Interviewer: The target is UPF0102 protein SAMN04488698_101250 from Halobacteroidaceae, with this sequence: MLNKQELGKYGEEIATKYLKENSYQIVQRNYRCRFGEIDIIAYKDNYLIFVEVKTKQNDKFGSPQAEVNLRKQKKLQQLARYYISQNQDQNIDFRFDVIGIMYRGVEDYKLSHLENAFLV

The starting antibody Fv, numbered sequentially along its heavy (H:) and light (L:) chains, is: VH: EVQLQQSGAELVRPGASVKLSCTASGFTSTNNFIHWVKQRPEQGLEWIGRIFLGDGQTEYDPSFQGKATITADTSSNTAYLELSSLTSEDTAVYYCTRPFLRIPLPFDYWGQGTSVTVSS VL: DIQMTQSPASLSASVGETVTITCRASGNVHKWLAWYQQKQGKSPQLLVYNANKLADGVPSRFSGSGSGTQYSLKINSLQPEDFGSYYCQHYWSIDDFTFGGGTKLEVK

Predicted starting complex, target first:
């Protein structure tokens, strides 16, 4: 139905709206550095939150949030440390969240938000 | 400590364009935003847009799309605001400003402002 | 975009008085709201952020409050240096940093 790139963009818009409605400040989207990419960087309650958005059109391979493998986790940890090191006097906590979106058809989706999806 | 130094005052003719600059100094980081704000004489503050110095991504207020173009030179930590097709409505002081260095907060650092006068 | 309605537009008060300035948002800004002071001929300066947190060096006679769509800046026991213009601003959205219309605080 949607191609991979279109599905990803749709999922990011849904996730962004969800986070805003839940009192997160959206710092930036689609941040890239030499260690990788992260879909959304958000802030809430003195936490800088690095959010990976996983969007699927079917449930053939399980839940969307289960697809952040250990290699990806290590890359995201490096990215987060790099991001924070670019700001002076870091005394801010950070965490990794996963937002899973199952898109099932026109205007039909399910969203799950896993806070602290993996260790820092 | 970050300081924002803006270019000098401009006197320009209607229909011309002008390009203003804002240079960040003190702490060099490509993970910073620069925002531009307009203030007409005896009037309030209007947010124009922002740029992320790390990758050049921009966001604009809809009322300034087509009027304002924000660019950056990451090698010099300088952001630019170009205003096109100038009219008397563009006579204003233009500020650059940025959020807090440690976390993305409101505008904690402000440039001194650049006066633009559009006269026929 | 979220619209910010600030009131009053102007206010006269004497040194020693307590004043309150209000800001109403057209939608919930989730306490991602700041207050700025601008003295004549100067750049704005941050007073309050995240609705109720004082910026460094701001006197404790300033306080912010509110949630949802309604926010206030209170200045207790006005001092001569407090006269000037005040602006609210939200920063809830990535592409919308709208300011309120401003309040000019003048000596009576």
């Amino acid at each position: 139905m949607l191609n991979k790139q279109e599905l990803g963009k749709y999922g990011e818009e849904i996730a962004t709206k969800y986070l805003k409605e839940n009192s997160y400040q959206i710092v930036q989207r689609n941040y890239r550095c030499r260690f990788g990419e992260i879909d959304i960087i958000a802030y809430k309650d003195n936490y800088l939150i690095f959010v990976e958005v996983k969007t699927k059109q079917n449930d053939k391979f399980g839940s969307p949030q289960a697809e952040v493998n250990l290699r990806k986790q290590k890359k995201l940890q490096q990215l987060a440390r790099y991001y924070i090191s670019q700001n002076q006097d870091q005394n801010i906590d950070f965490r990794f969240d996963v937002i899973g979106i199952m898109y099932r058809g026109v205007e039909d989706y399910k969203l799950s938000h896993l806070e602290n999806a993996f260790l820092v | 400590e970050v300081q924002l130094q803006q270019s000098g005052a401009e006197l320009v003719r209607p229909g011309a364009s002008v390009k203003l600059s804002c240079t960040a100094s003190g702490f060099t980081s490509t993970n910073n935003f620069i925002h531009w704000v307009k203030q007409r004489p005896e009037q309030g503050l209007e947010w124009i847009g922002r740029i992320f110095l790390g990758d050049g991504q921009t966001e604009y207020d809809p009322s300034f799309q087509g009027k304002a173009t924000i660019t950056a030179d990451t090698s010099s930590n300088t952001a630019y605001l170009e205003l096109s097709s100038l009219t008397s409505e563009d006579t204003a002081v233009y500020y650059c400003t940025r959020p807090f260095l440690r976390i993305p907060l409101p505008f904690d650092y402000w440039g001194q402002g650049t006066s633009v006068t559009v006269s026929s | 975009d979220i619209q910010m309605t600030q009131s009053p537009a102007s206010l006269s008060a004497s040194v020693g008085e307590t004043v309150t300035i209000t800001c109403r948002a057209s939608g919930n800004v989730h306490k991602w709201l700041a207050w700025y002071q601008q003295k004549q001929g100067k750049s704005p300066q941050l007073l309050v952020y995240n609705a109720n947190k004082l910026a460094d060096g701001v006197p404790s006679r300033f306080s912010g409050s509110g949630s949802g769509t309604q926010y206030s800046l209170k200045i207790n026991s006005l001092q001569p240096e407090d006269f000037g213009s005040y602006y609210c601003q939200h920063y809830w959205s990535i592409d919308d940093f709208t300011f309120g219309g401003g309040t000019k605080l003048e000596v009576k």

Designer: Every structure and every effect on binding described here comes from computation, not from measurement.

Interviewer: What does H:L105G do in CDR-H3?

Designer: It underperforms the starting design in silico by a wide margin. H:L105 makes no consistent contact with the target at this stage, yet with glycine the complex can no longer be modelled reliably. Leucine may support the loop's shape, which a flexible glycine would loosen.

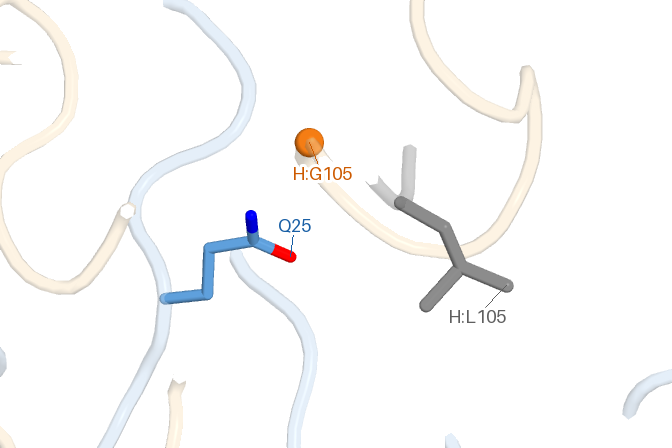
H:L105G near target Q25, with the variant overlaid on the earlier pose, the old side chain gray, the new one orange and target residues blue. Dashes in these pictures mark polar contacts in a single prediction; a bond that most other predictions lack is treated as absent in the text.

Interviewer: What about H:S29V, in CDR-H1?

Designer: The variant is predicted to bind more weakly. Serine hydrogen-bonds to the backbone of target Q86, while valine has no hydroxyl and finds no lasting contact. H:P104 gains a contact with target Y43, but that apparently does not make up for the missing bond.

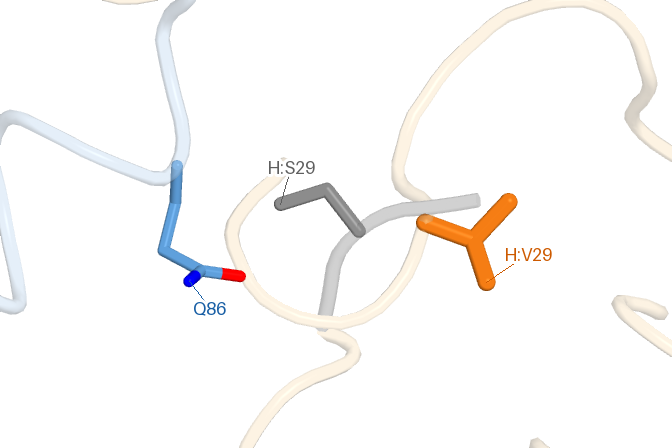
H:S29V beside target Q86.

Interviewer: How does L:S93G fare in CDR-L3?

Designer: The calculation favors it, so it becomes the current lead. Serine's hydrogen bond to target K20 goes, and glycine only grazes target I26. Elsewhere, H:Q57 gains a hydrogen bond to the backbone of target N30, while L:W32 stops resting against target S23. Glycine may let the loop settle differently, benefiting the wider interface.

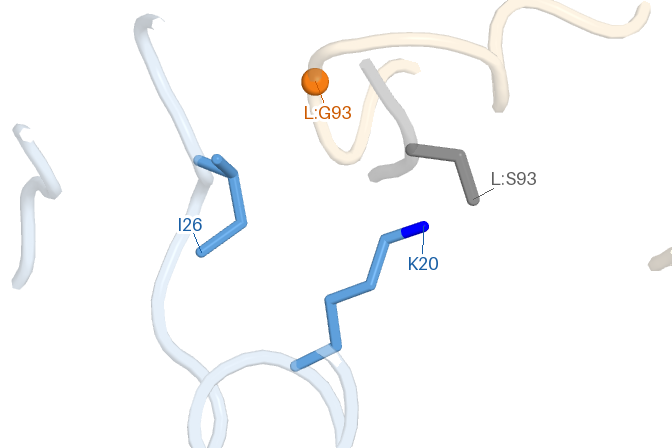
L:S93G with target K20 and I26.

Interviewer: And L:W92D, next door?

Designer: Predicted binding is essentially unchanged, and the mutation is not kept. Tryptophan lies against target K20, and aspartate preserves that contact while adding a salt bridge. However, H:R50, H:Q57 and L:W32 lose their hydrogen bonds to the target backbone at V27, N30 and S23, respectively. Those losses may cancel the benefit of pairing the charges.

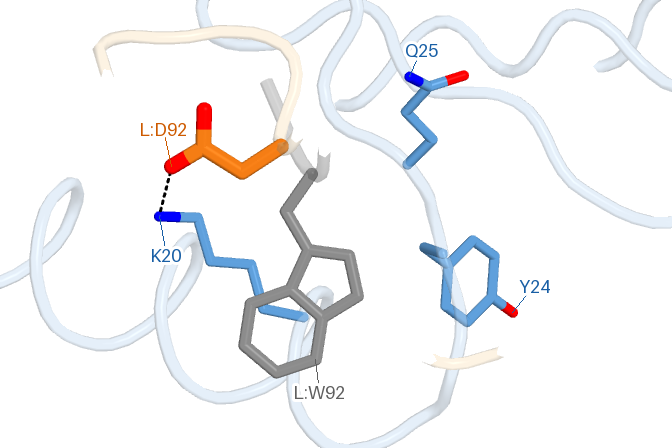
L:W92D with target K20, Y24 and Q25.

Interviewer: What happens with H:R102Y, in CDR-H3?

Designer: It underperforms the current lead in silico. Arginine only brushes target N87 and D89, whereas tyrosine settles against target L48, Y83 and N87. The extra packing does not explain the result. Possibly arginine's positive charge is useful near the acidic D89.

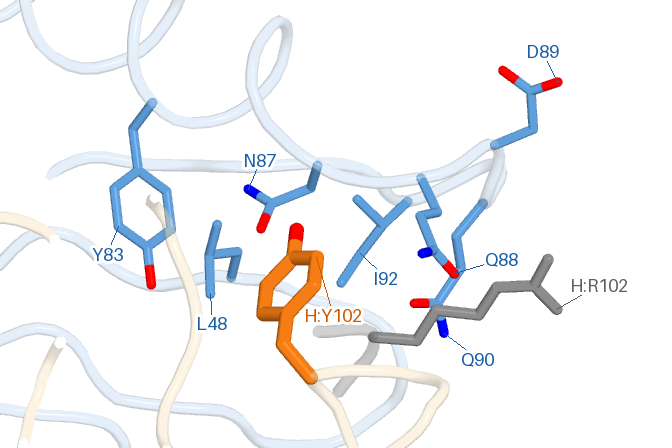
H:R102Y among target L48, Y83, N87, Q88, D89, Q90 and I92.

Interviewer: In CDR-L1, what is the effect of L:H30S?

Designer: Much weaker binding is predicted. Histidine both leans on target S23 and hydrogen-bonds to it, and serine retains the touch without the bond. H:I103 also loses contact with target L48. Serine is polar too, but it may be too short to reach the same partner.

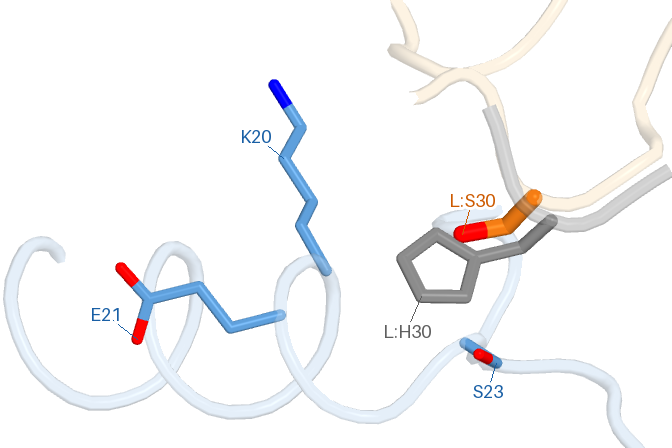
L:H30S beside target K20, E21 and S23.

Interviewer: What does the calculation make of L:I94F, in CDR-L3?

Designer: It disfavors the variant. Isoleucine sits against target I26 and R29, while phenylalanine covers I26, V27 and Q28. H:R50 meanwhile loses its hydrogen bond to the backbone of target V27. The larger ring may crowd the stretch of strand that this arginine needs to reach.

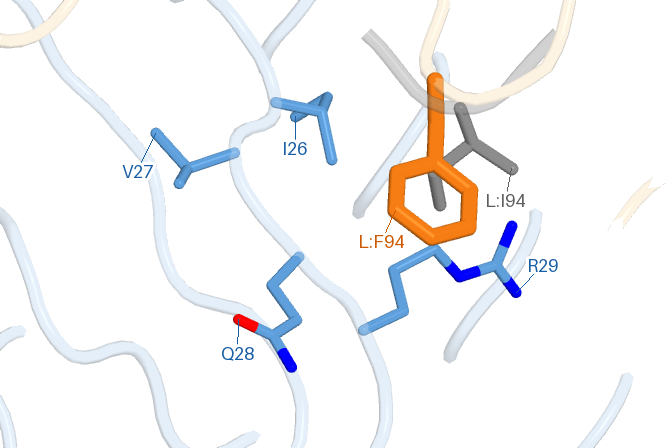
L:I94F along target I26, V27, Q28 and R29.

Interviewer: How does L:H30K compare with the current lead?

Designer: It is predicted to bind more weakly. Lysine still touches target S23, but its hydrogen bond goes to the backbone of target E21 instead. New contacts of H:N31 with target Y83 and H:P104 with target V27 do not rescue it. Both serine and lysine give up the bond to S23, suggesting that histidine's ring is well placed to make it.

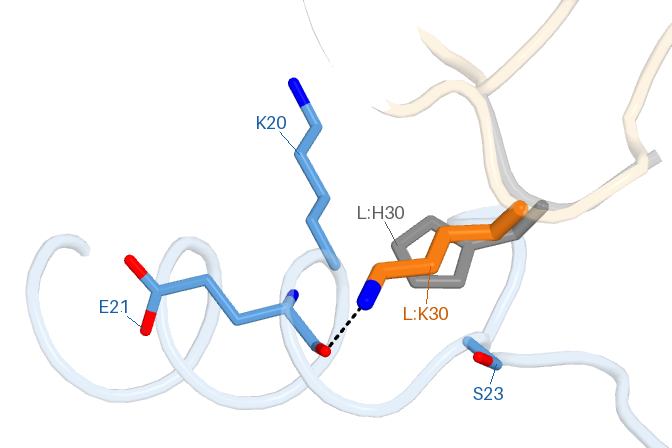
L:H30K beside target K20, E21 and S23.

Interviewer: Turning to CDR-H2, what about H:R50F?

Designer: That is strongly disfavored by the calculation. Arginine donates a hydrogen bond to the backbone of target V27, which a phenylalanine side chain cannot do. The variant yields no trustworthy binding arrangement, so its contacts are unknown, but the arginine may be an anchor on this strand.

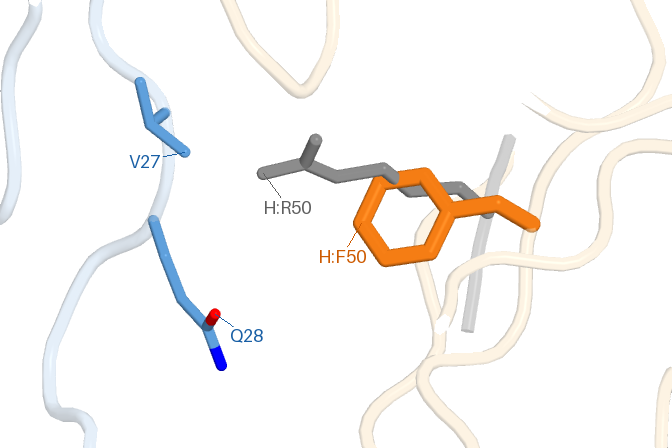
H:R50F near target V27 and Q28.

Interviewer: And H:L101F, in CDR-H3?

Designer: It performs about the same in silico, so leucine stays. Both side chains meet target N87. Phenylalanine also reaches target Q90, and L:I94 picks up target Q28. More hydrophobic surface probably gains little against this polar target loop.

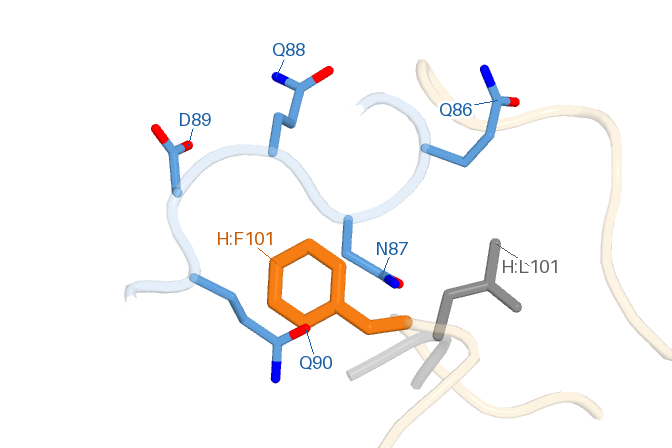
H:L101F beside the target stretch from Q86 to Q90.

Interviewer: What comes of H:N31T, in CDR-H1?

Designer: The calculation shows no real preference, and asparagine is retained. Asparagine rests against target Q86, while threonine hydrogen-bonds to it. A bond between polar groups that could otherwise pair with water may bring little net gain.

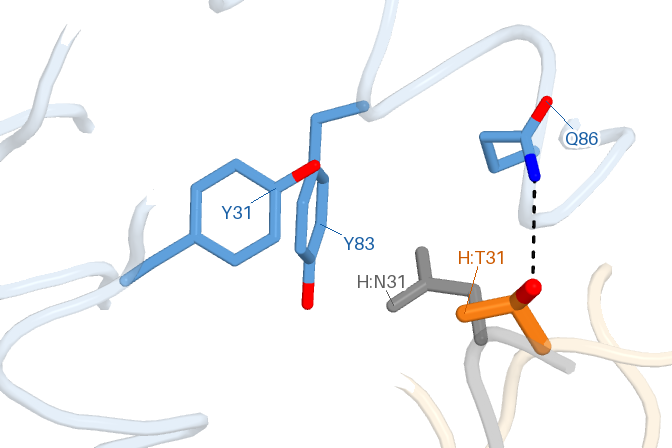
H:N31T with target Y31, Y83 and Q86.

Interviewer: Back in CDR-L3, how does L:W92P do?

Designer: It is predicted to bind much more tightly, and it becomes the current lead, carrying L:S93G with it. Proline keeps the contact with target K20 and adds a backbone-to-backbone hydrogen bond with target I26. L:I94 also gains a contact with target Q28.

Proline has no backbone NH, so its carbonyl must be the acceptor. Its ring restricts the backbone and may hold that carbonyl toward the target strand. Since aspartate brings no gain here, loop shape seems a likelier explanation than simply removing tryptophan's bulk.

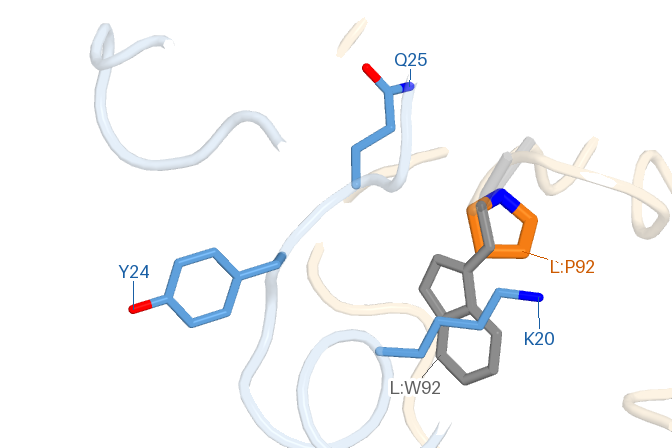
L:W92P with target K20, Y24 and Q25.

Interviewer: On that background, what does H:R102M do?

Designer: The variant underperforms in silico. In the current lead, arginine lies against target Y83, and its backbone hydrogen-bonds to target N87. Methionine keeps both interactions and presses on N87 too, while H:L101 loses its contact there. These small shifts offer no clear explanation, although methionine and tyrosine both remove the positive charge, which may matter.

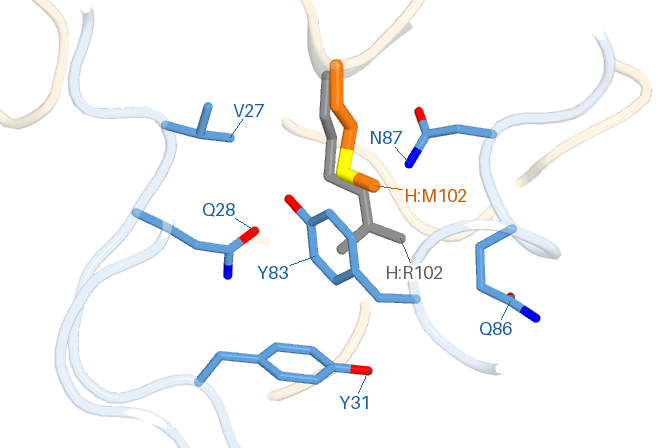
H:R102M with target V27, Q28, Y31, Y83, Q86 and N87.

Interviewer: What about H:F52L, in CDR-H2?

Designer: Predicted binding weakens. Phenylalanine meets the aromatic target Y31, whereas leucine only skims target Q28. The hydrogen bonds from H:N31, H:R50 and H:Q57 to target Q86, V27 and N30 also disappear. L:I94 gains contact with target V27 and L:D96 forms a salt bridge with target K20, but these do not compensate. The ring may help seat the heavy chain so that its polar groups line up.

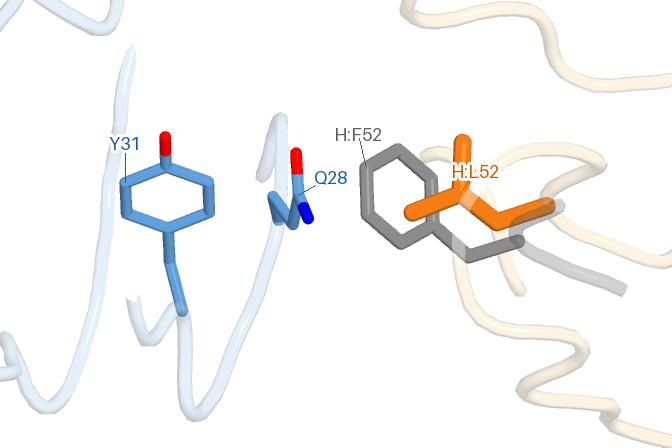
H:F52L with target Q28 and Y31.

Interviewer: And H:N31Q, in CDR-H1?

Designer: It is level with the current lead in silico and is not carried forward. Asparagine hydrogen-bonds to target Q86 in this background, and the longer glutamine simply rests against it. Together with the threonine variant, this suggests that the hydrogen bond is optional.

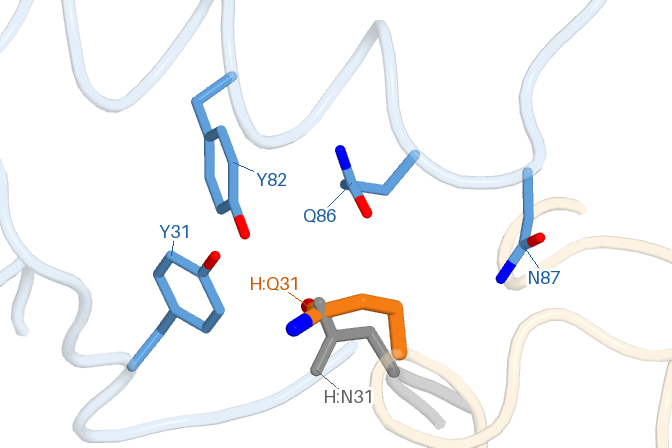
H:N31Q with target Y31, Y82, Q86 and N87.

Interviewer: Which design comes out best overall?

Designer: The one combining L:S93G and L:W92P, which is predicted to bind far more tightly than the start and has a confidently modelled interface. Its sequence is: VH: EVQLQQSGAELVRPGASVKLSCTASGFTSTNNFIHWVKQRPEQGLEWIGRIFLGDGQTEYDPSFQGKATITADTSSNTAYLELSSLTSEDTAVYYCTRPFLRIPLPFDYWGQGTSVTVSS VL: DIQMTQSPASLSASVGETVTITCRASGNVHKWLAWYQQKQGKSPQLLVYNANKLADGVPSRFSGSGSGTQYSLKINSLQPEDFGSYYCQHYPGIDDFTFGGGTKLEVK

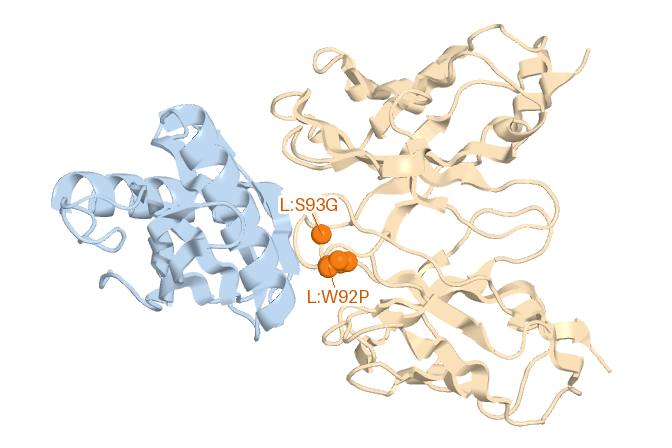
The whole final complex, with the target pale blue, the binder pale orange and the side chains that differ from the start as orange spheres.

Interviewer: So what does this target want from a binder?

Designer: The predictions favor a binder that follows the target strand from Q25 to R29 and hydrogen-bonds to its backbone. Proline at L:92 engages I26, with glycine beside it at L:93, and arginine at H:50 reaches V27. Isoleucine suits L:94 better than a bulky phenylalanine.

Around that strand, they favor histidine at L:30 for target S23, an aromatic ring at H:52 for target Y31, a small hydrogen-bonding side chain at H:29 for target Q86, and arginine at H:102 beside target Y83 and N87. Leucine is preferred over glycine at H:105, and in the final model it lies against target Q25 and V27. L:W32, L:Y91 and H:I103 also contribute contacts, with H:I103 covering target V27, Y43, L48 and I92, though no variant tests them. H:31 tolerates the polar replacements tried, and H:101 accepts leucine or phenylalanine.

The calculations argue against replacing either arginine with the uncharged side chains tried, or giving up the histidine or the ring at H:52. They also show no benefit from extra packing or a new salt bridge when hydrogen bonds to the target backbone are lost along the way.